Mutating a minibinder against a Cytophagales thioredoxin family protein

Target, a thioredoxin family protein from Cytophagales: MFGLFRKDDSVKIIDRVWLSTPAKWNACVAMLKANPACLFIAWFEDTSLQLKSLLGNEAPVFLANEVNYVNGRLVMMVEHYPLAQTEQDFFKRLQLREVPVLSALDEPLFMQFGGERTVELMKKLGMGEDEILGHDLITSSIRRAQQKISRSVKVEQKAPSQEKWFALNFRN

Starting binder: MSERKKRYIKYLLNKMAERGRIPKDEEKREEIAREILEMIDEGDEFAPFVLAQLYKLAGKEIDESVFRELLDE

In silico complex, binder last:
């Protein structure tokens, strides 16, 4: 009975959150420059294309379905997938124990749950473009949002962008 | 909606203003405090983002246990 209520086999997520997508991308440029062993992984084709346009076509940016092994590189997820189970299945397949996930408050995932108010308030609290938020409570908050999304999705339809994914799968 | 939570949020904002992190305008700080309390009372999914920013900007003057109490409500 007690084991049924624990999620101890989940891969640990280390969330890093920026105010905006441009700020997140600038940080990715700096990360690659500082550590050429970075491996950036995107869930959506549109995300991959955006980052490649900034880093160059030969930069280590891949779609999740293109990656079968990590080979000692530092994995950086450049967005959340709307469904947490999809993320966990992927991380476990790669035998990862701890995964950094990079987010921006202007992404569709956050806009589904009052993201406009959140961004406005963060700016009033002085959050700058270069600031990064990370905390276990933020990770738990994102997981709860993903759980709510999961309850609304009966038969998932794949999409080339996060925006289109929500248009197809999440009706509010 | 606890009066304790309201006083604590106002205390945090006052500390941030003293450090130059947010405007010193009292009317603006009162508005910010009201908006934060509304997010918490409504159970806004991303209220923890706002509280994490408060924790970060207020520095070590905040007991982490009291901060977590705000989020766990």
């Amino acid at each position: 009975m007690f084991g049924l209520f624990r999620k101890d086999d989940s891969v640990k997520i280390i969330d890093r959150v920026w105010l905006s997508t441009p700020a997140k991308w600038n940080a990715c440029v700096a990360m690659l420059k500082a550590n050429p062993a970075c491996l950036f992984i995107a869930w959506f084709e549109d995300t991959s294309l955006q980052l490649k346009s900034l880093l160059g076509n030969e930069a280590p940016v891949f779609l999740a379905n293109e990656v079968n092994y990590v080979n000692g590189r530092l994995v950086m997820m450049v967005e959340h997938y709307p469904l947490a189970q999809t993320e966990q299945d992927f991380f476990k397949r790669l035998q990862l124990r701890e995964v950094p996930v990079l987010s921006a408050l202007d992404e569709p995932l956050f806009m589904q749950f009052g993201g406009e108010r959140t961004v406005e308030l963060m700016k009033k609290l002085g959050m700058g473009e270069d600031e990064i938020l990370g905390h276990d409570l933020i990770t738990s908050s994102i997981r709860r949002a993903q759980q709510k999304i999961s309850r609304s999705v009966k038969v998932e339809q794949k999409a080339p962008s996060q925006e289109k994914w929500f248009a197809l799968n999440f009706r509010n | 909606m606890s009066e304790r939570k309201k006083r604590y949020i106002k205390y945090l904002l006052n500390k941030m203003a003293e450090r130059g992190r947010i405007p010193k305008d009292e009317e603006k700080r009162e508005e910010i405090a009201r908006e934060i309390l509304e997010m918490i009372d409504e159970g806004d999914e991303f209220a923890p983002f706002v509280l994490a920013q408060l924790y970060k900007l207020a520095g070590k003057e905040i007991d982490e246990s009291v901060f977590r109490e705000l989020l766990d409500e």

All structures and binding effects here were computed rather than measured, and they may be mistaken.

Step 1. M16F, I32M, F49R and K56R together likely made a far poorer binder than the starting design. The binder's F49, on helix 3, had rested against the target's nonpolar V17, L105, F110, I138 and I142. Arginine lost V17 and I142 and brought a charge into greasy surroundings, a plausible source of the damage. R56 kept the salt bridge to target E131 but dropped a backbone hydrogen bond to I132, while F16 and M32 retained their partners. The starting design remained the current lead.

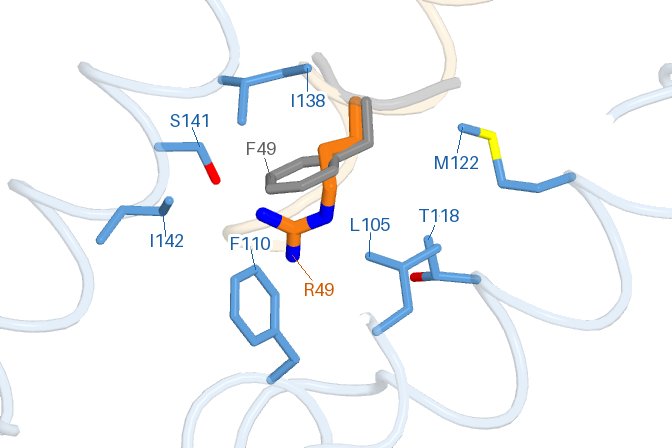
F49R near target L105, F110, I138 and I142, with the old side chain in gray, the new one in orange and target residues in blue. These views use one predicted model apiece and draw its polar contacts as dashes; the description keeps to bonds found in a majority of the models.

Step 2. The binder was changed by D44N, K56A and R68L, and what followed was a predicted impairment of binding. In the loop before helix 3, N44 traded a salt bridge with target R117 for a hydrogen bond to the F113 backbone. A56 was too short to reach target E131 or I132. These losses apparently outweighed the gains, which included L68 settling against target L137, and the mutations were dropped.

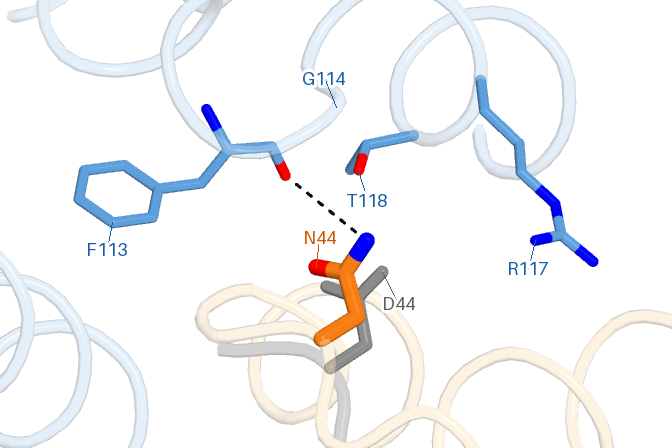
D44N beside target F113, G114, R117 and T118.

Step 3. Introduced into the current lead, I32V, E35I, E42Y and V50F were a large predicted setback. On helix 2, I35 and Y42 could not form the glutamates' salt bridges to target K124 and R117, and the shorter V32 also lost K124. The bulky F50 added target T118 to its contacts, but the binder's nearby Q53 came away from L125 and L133, which may reflect crowding. None was kept.

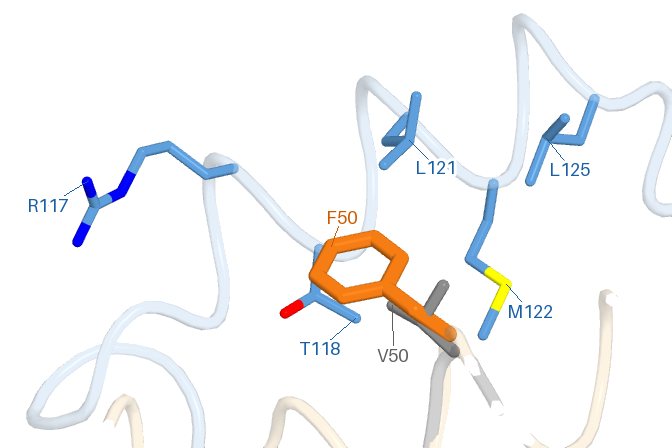
V50F among target T118, L121, M122 and L125.

Step 4. For E35W, I36W and L57I, the predicted outcome was a loss of affinity. W35 lay against target E120 and K124 but gave up the salt bridge and the contact with L121. W36 reached only L121, as isoleucine had, and I57 lost a marginal contact. Farther away, the binder's D44 separated from target R117, so the two large rings may have shifted how the binder sat. The current lead was unchanged.

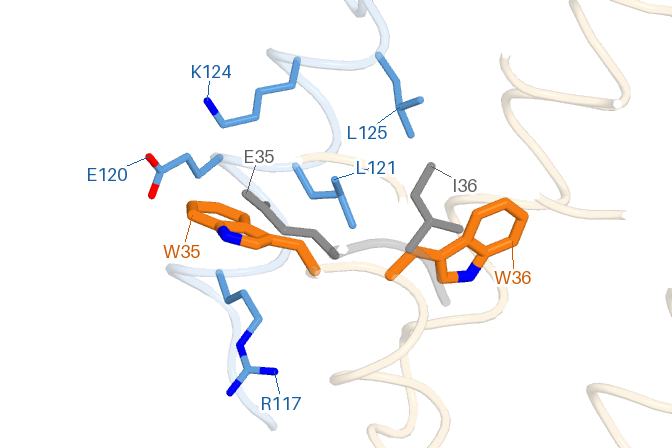
E35W and I36W facing target E120, L121 and K124.

Step 5. For binding to the target, A52V, K60L and I62V were predicted to be beneficial. On helix 3, A52 had touched only target I138, whereas valine also reached L133 and H135. V62, in the following loop, came to rest on H135 as well, and position 60 had no lasting contact before or after. Modest nonpolar side chains seem to have filled spare room around H135. This design became the current lead.

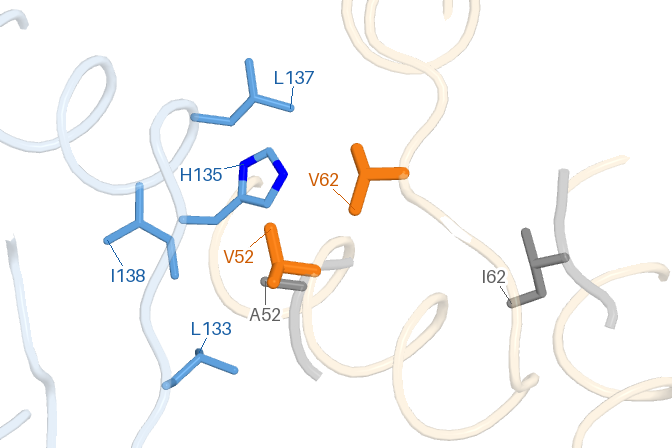
A52V and I62V near target L133, H135 and I138.

Step 6. L13Y, E35F and E73D likely gave a much poorer binder than the current lead. F35 still lay against target L121 and K124 but could not pair with the lysine's charge. At the binder's C-terminus, the shorter D73 lost a salt bridge to target R144, and Y13 on helix 1 lost a faint contact with L125. These changes do not fully explain so large a drop. The set was discarded.

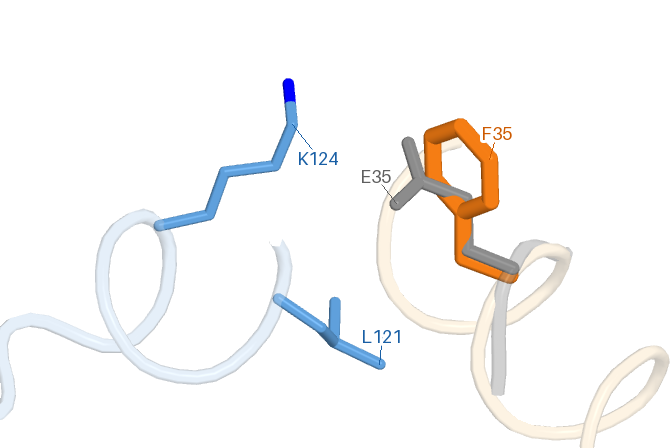
E35F next to target L121 and K124.

Step 7. With E42Q, P48T and F49Y, binding was predicted to be impaired. Q42 reduced the salt bridge with target R117 to a hydrogen bond, and T48 added a contact with L137. Y49 hydrogen-bonded to the target's V17 backbone and reached T118, M122 and M127, but left F110 and I142. The hydroxyl may have drawn the ring away from its nonpolar seat. The current lead stayed.

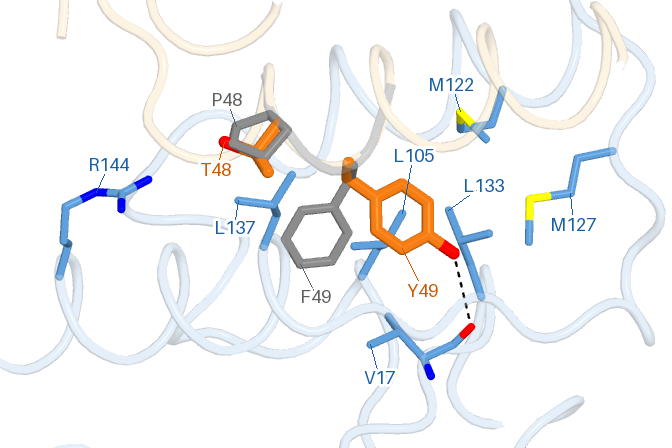
F49Y and P48T with target V17, L105, M122, M127 and L137.

Step 8. F46R, F49Y, E64I and E73K amounted to a predicted setback. At the start of helix 3, R46 hydrogen-bonded to the backbone of target L109 and F110 but gave up phenylalanine's contacts with S141, I142 and A145. Y49 held only target L105, F110 and I138, and K73 lost the salt bridge to R144. I64 gained target L137, but that probably could not offset two more polar side chains on a nonpolar surface. Nothing was carried forward.

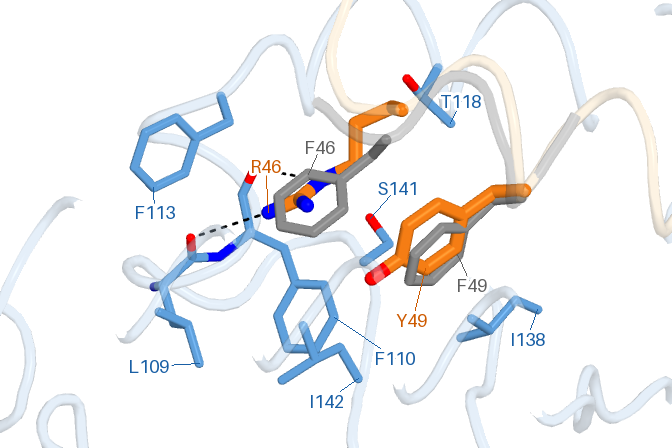
F49Y and F46R near target L109, F110, F113 and I138.

Step 9. The prediction for E31D, F49Y and V52L was a loss of affinity. The shorter D31 no longer reached target K124. Y49 kept most of phenylalanine's partners but not I142, and L52, although larger than valine, lost target L133. The binder's V62 also left H135, suggesting that leucine fitted this corner less neatly. Tyrosine at 49 had again appeared in a losing set, though never alone, and the current lead stood.

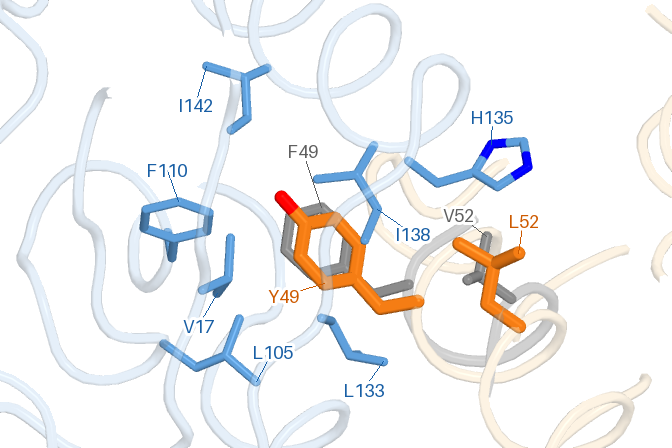
F49Y and V52L with target F110, L133, H135, I138 and I142.

Step 10. L13M, F46L and F49R were predicted to harm binding. M13 had no lasting target contact. L46 stayed on target F110 and F113 and picked up T118, while leaving S141, I142 and A145. R49 lost target V17, L105 and L133 and, as in step 1, placed a charge among hydrophobic residues. Because a charge is costly to strip of water, arginine was the likeliest cause. These mutations were not adopted.

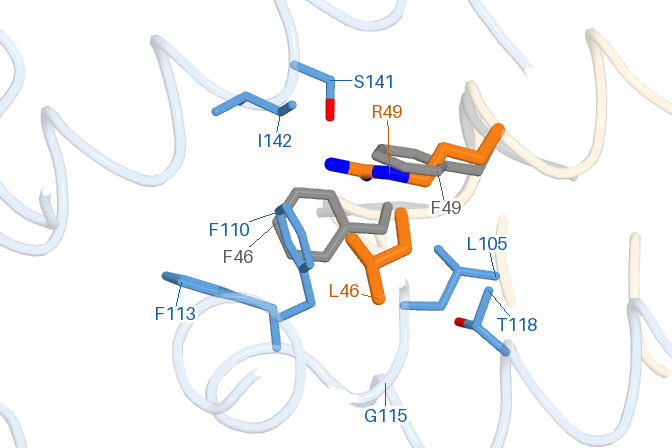
F49R and F46L near target L105, F110, F113 and T118.

Step 11. M39E, P48L and Q53Y likely produced a poorer binder than the current lead. On helix 2, E39 formed a salt bridge with target R117 and a hydrogen bond to T118, but the binder's D44 lost its own bridge to R117. Y53 spread across the target's G126, M127 and L133 and added backbone hydrogen bonds. L48 only grazed target S141, on which proline had rested, and the binder's F46 left it too. Added contacts may have come at the expense of fit elsewhere, and the set was dropped.

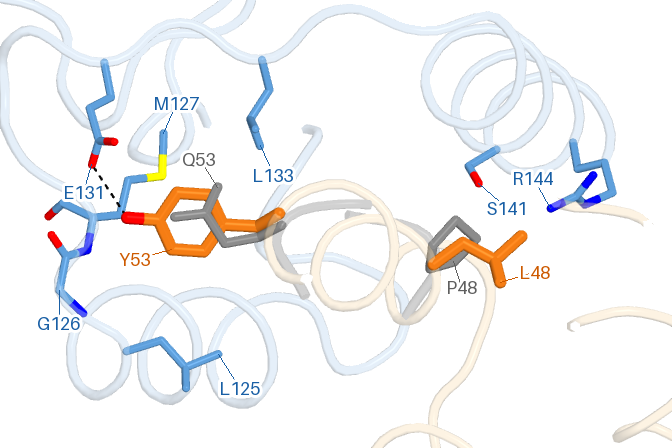
Q53Y and P48L with target G126, M127, E131, L133 and S141.

Step 12. Changing helix 3 by F46L, F49L, Q53M and L54M brought a predicted enhancement of binding. L46 sat on target F110, F113 and T118, as in step 10, and L49 touched only I138. M53 exchanged a hydrogen bond to target E131 and a contact with L125 for nonpolar contacts with M127 and L133, while M54 stayed on L125. The binder's R21 also gained a salt bridge to E131. Smaller or more flexible hydrophobic side chains may have let the helix settle better, although no single mutation could be credited. This became the current lead.

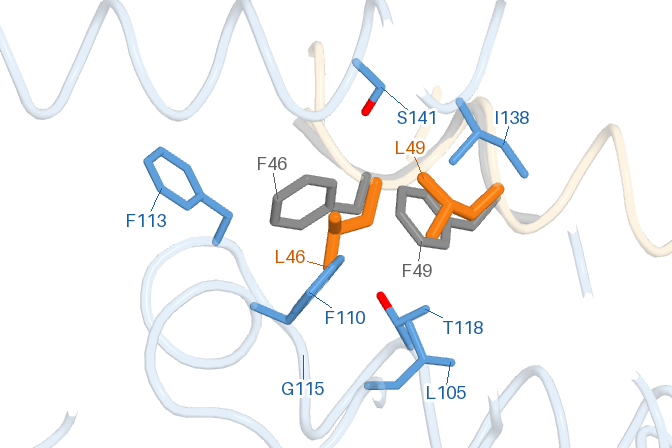
F49L and F46L near target F110, F113, T118 and I138.

Step 13. E27A, E45L and E64D were, by prediction, a neutral change. The binder's loop residue E45 had formed salt bridges with target R144 and K148. Leucine lost both, but lay against those residues, F113 and A145, and kept the backbone hydrogen bond to S141. Nonpolar contact may have replaced what the exposed charge pairs supplied. Position 27 stayed clear of the target and position 64 stayed marginal. The current lead was retained.

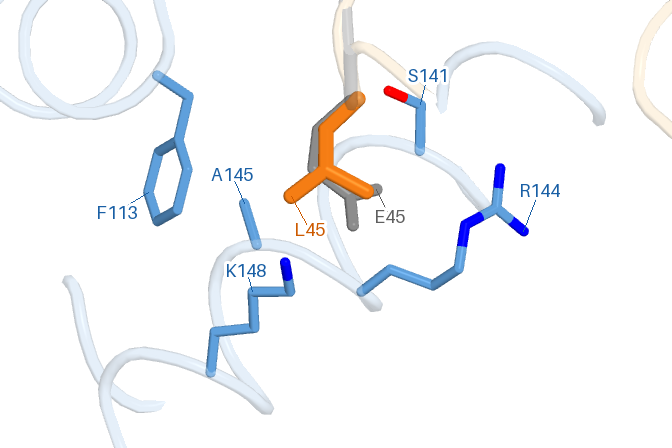
E45L among target F113, S141, R144, A145 and K148.

Step 14. For E35Q, I36T and P48D, affinity was predicted to fall. Q35 kept a hydrogen bond to target K124 in place of the salt bridge, and the binder's E31 lost its bridge to the same lysine. The smaller, more polar T36 nearly lost target L121. D48 gained a salt bridge with R144, but this apparently did not make up for a looser helix 2 or the removal of a rigid proline. None was kept.

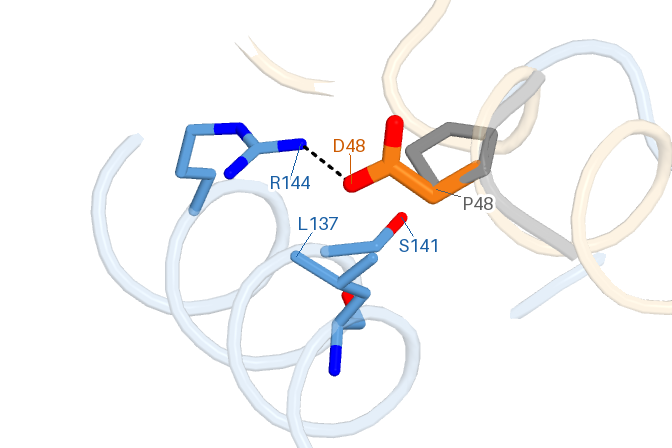
P48D beside target L137, S141 and R144.

Step 15. E30Q, L57G and E64D were predicted to benefit binding, though their own contacts did not explain why. Position 30 never engaged the target, G57 gave up faint contacts with L125, G126 and E131, and D64 still only brushed H135 and L137. Elsewhere, the binder's R21 gained a hydrogen bond to the target's G126 backbone and M53 reached L125, so removing the leucine may have made room for its neighbors. This design became the current lead.

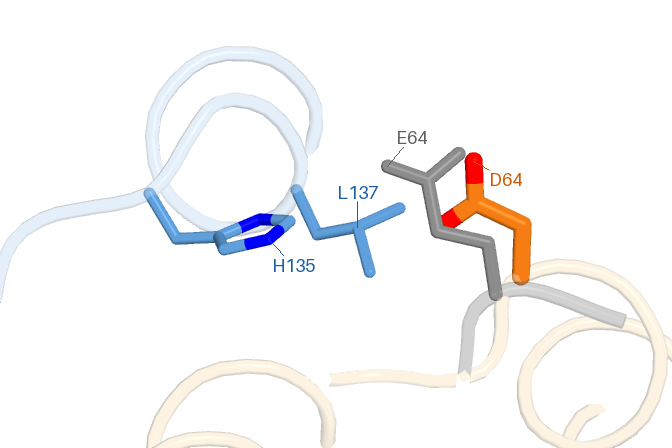
E64D near target H135 and L137.

Step 16. E35K, E38S, E45D and L49H gave a binder likely on par with the current lead. K35 put a positive charge close to target K124, and the binder's E31 lost its salt bridge there. The lack of a net penalty suggested that these charge pairs were dispensable. D45 kept the bridge to target K148 but not R144, and S38 remained marginal. H49 touched target V17 and I138, so a compact, probably uncharged ring seemed tolerable. The mutations were not carried forward.

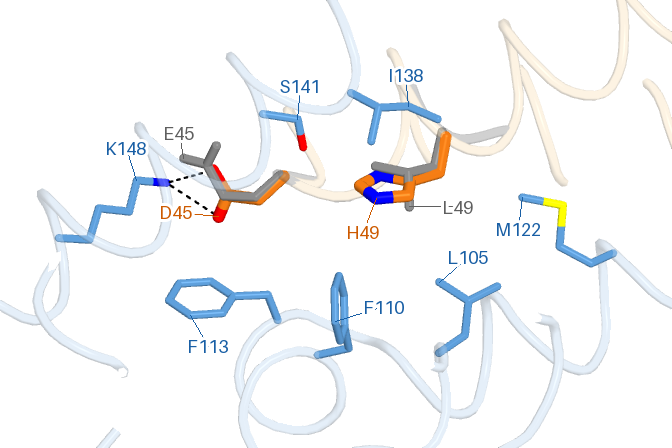
L49H and E45D with target F110, F113, I138, S141 and K148.

Step 17. The binder was changed by R29I, E45L and K56F, with no net effect predicted. Position 29 stayed out of contact, and L45 again traded salt bridges for nonpolar contact while holding the backbone hydrogen bond to target S141. F56 gave up target E131 and I132 but leaned on L133. That new contact may have compensated in a way that alanine could not in step 2. The current lead stayed.

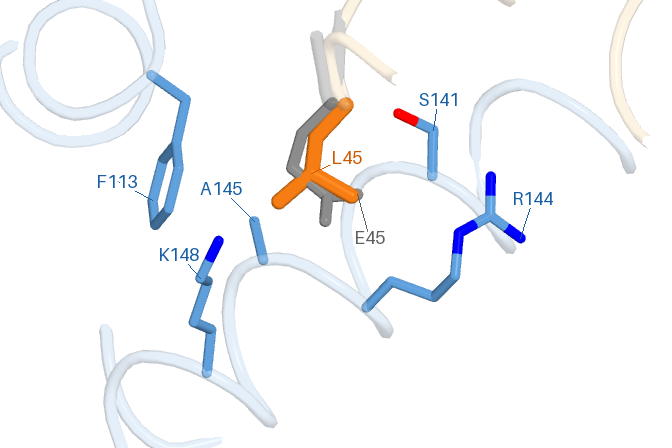
E45L near target F113, S141, R144 and A145.

Step 18. R21H, E38R and M54E were a large predicted setback. In the loop after helix 1, H21 lost arginine's salt bridge to target E131 and its hydrogen bond to the G126 backbone. R38 brought a like charge close to target R117, and E54 set a carboxylate against the hydrophobic L125, which the binder's M16 no longer touched. Any of these could have contributed, and the set was discarded.

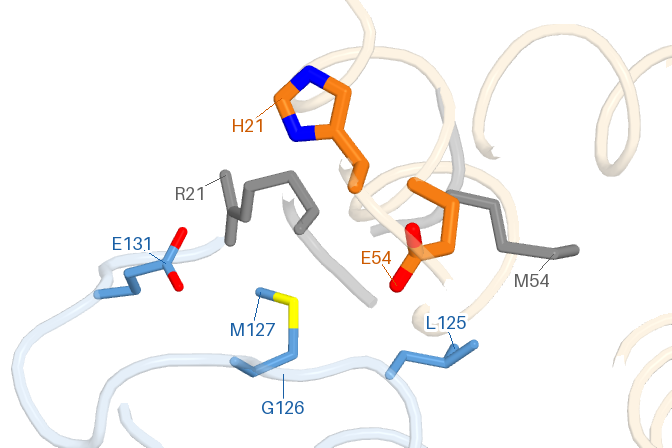
R21H and M54E near target L125, G126, M127 and E131.

The best design overall was the lead from step 15, carrying E30Q, F46L, F49L, A52V, Q53M, L54M, L57G, K60L, I62V and E64D. It was predicted to bind far better than the starting design, with a confidently modelled interface.

Final binder: MSERKKRYIKYLLNKMAERGRIPKDEEKRQEIAREILEMIDEGDELAPLVLVMMYKGAGLEVDDSVFRELLDE

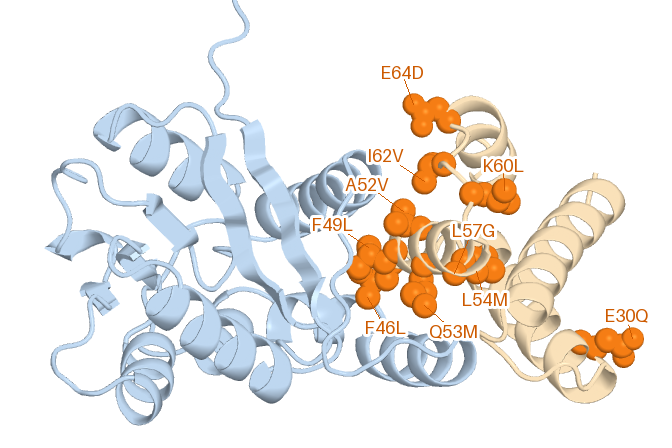
The final complex, with the target in pale blue, the binder in pale orange and the side chains that differ from the start as orange spheres.

Because mutations came in groups, the preferences of single positions remain inferences. The predictions favored a nonpolar core of moderate size on the binder's helix 3: leucine at 46 against target F110, F113 and T118, leucine at 49 against I138, valine at 50 against L121, and methionines at 53 and 54 around L125. The binder's P48 on target S141, I36 on L121, and V52 and V62 on H135 completed this surface. Position 57 needed no side chain.

Around the rim, the predictions favored keeping the binder's R21 near target G126 and E131, and its acidic E42 and D44 near R117. Other rim positions were more forgiving. Position 45 accepted glutamate, aspartate or leucine, each preserving the backbone hydrogen bond to target S141. Position 56 accepted lysine or phenylalanine, and the salt bridges to target K124 could be lost without a net predicted cost.

The changes to avoid, on these predictions, were arginine at binder positions 46 or 49, tyrosine at 49, an acid at 54, a positive charge facing target R117, and large aromatic rings at 35, 36, 50 or 53. A well-fitting, uncharged core was favored over simply adding contacts.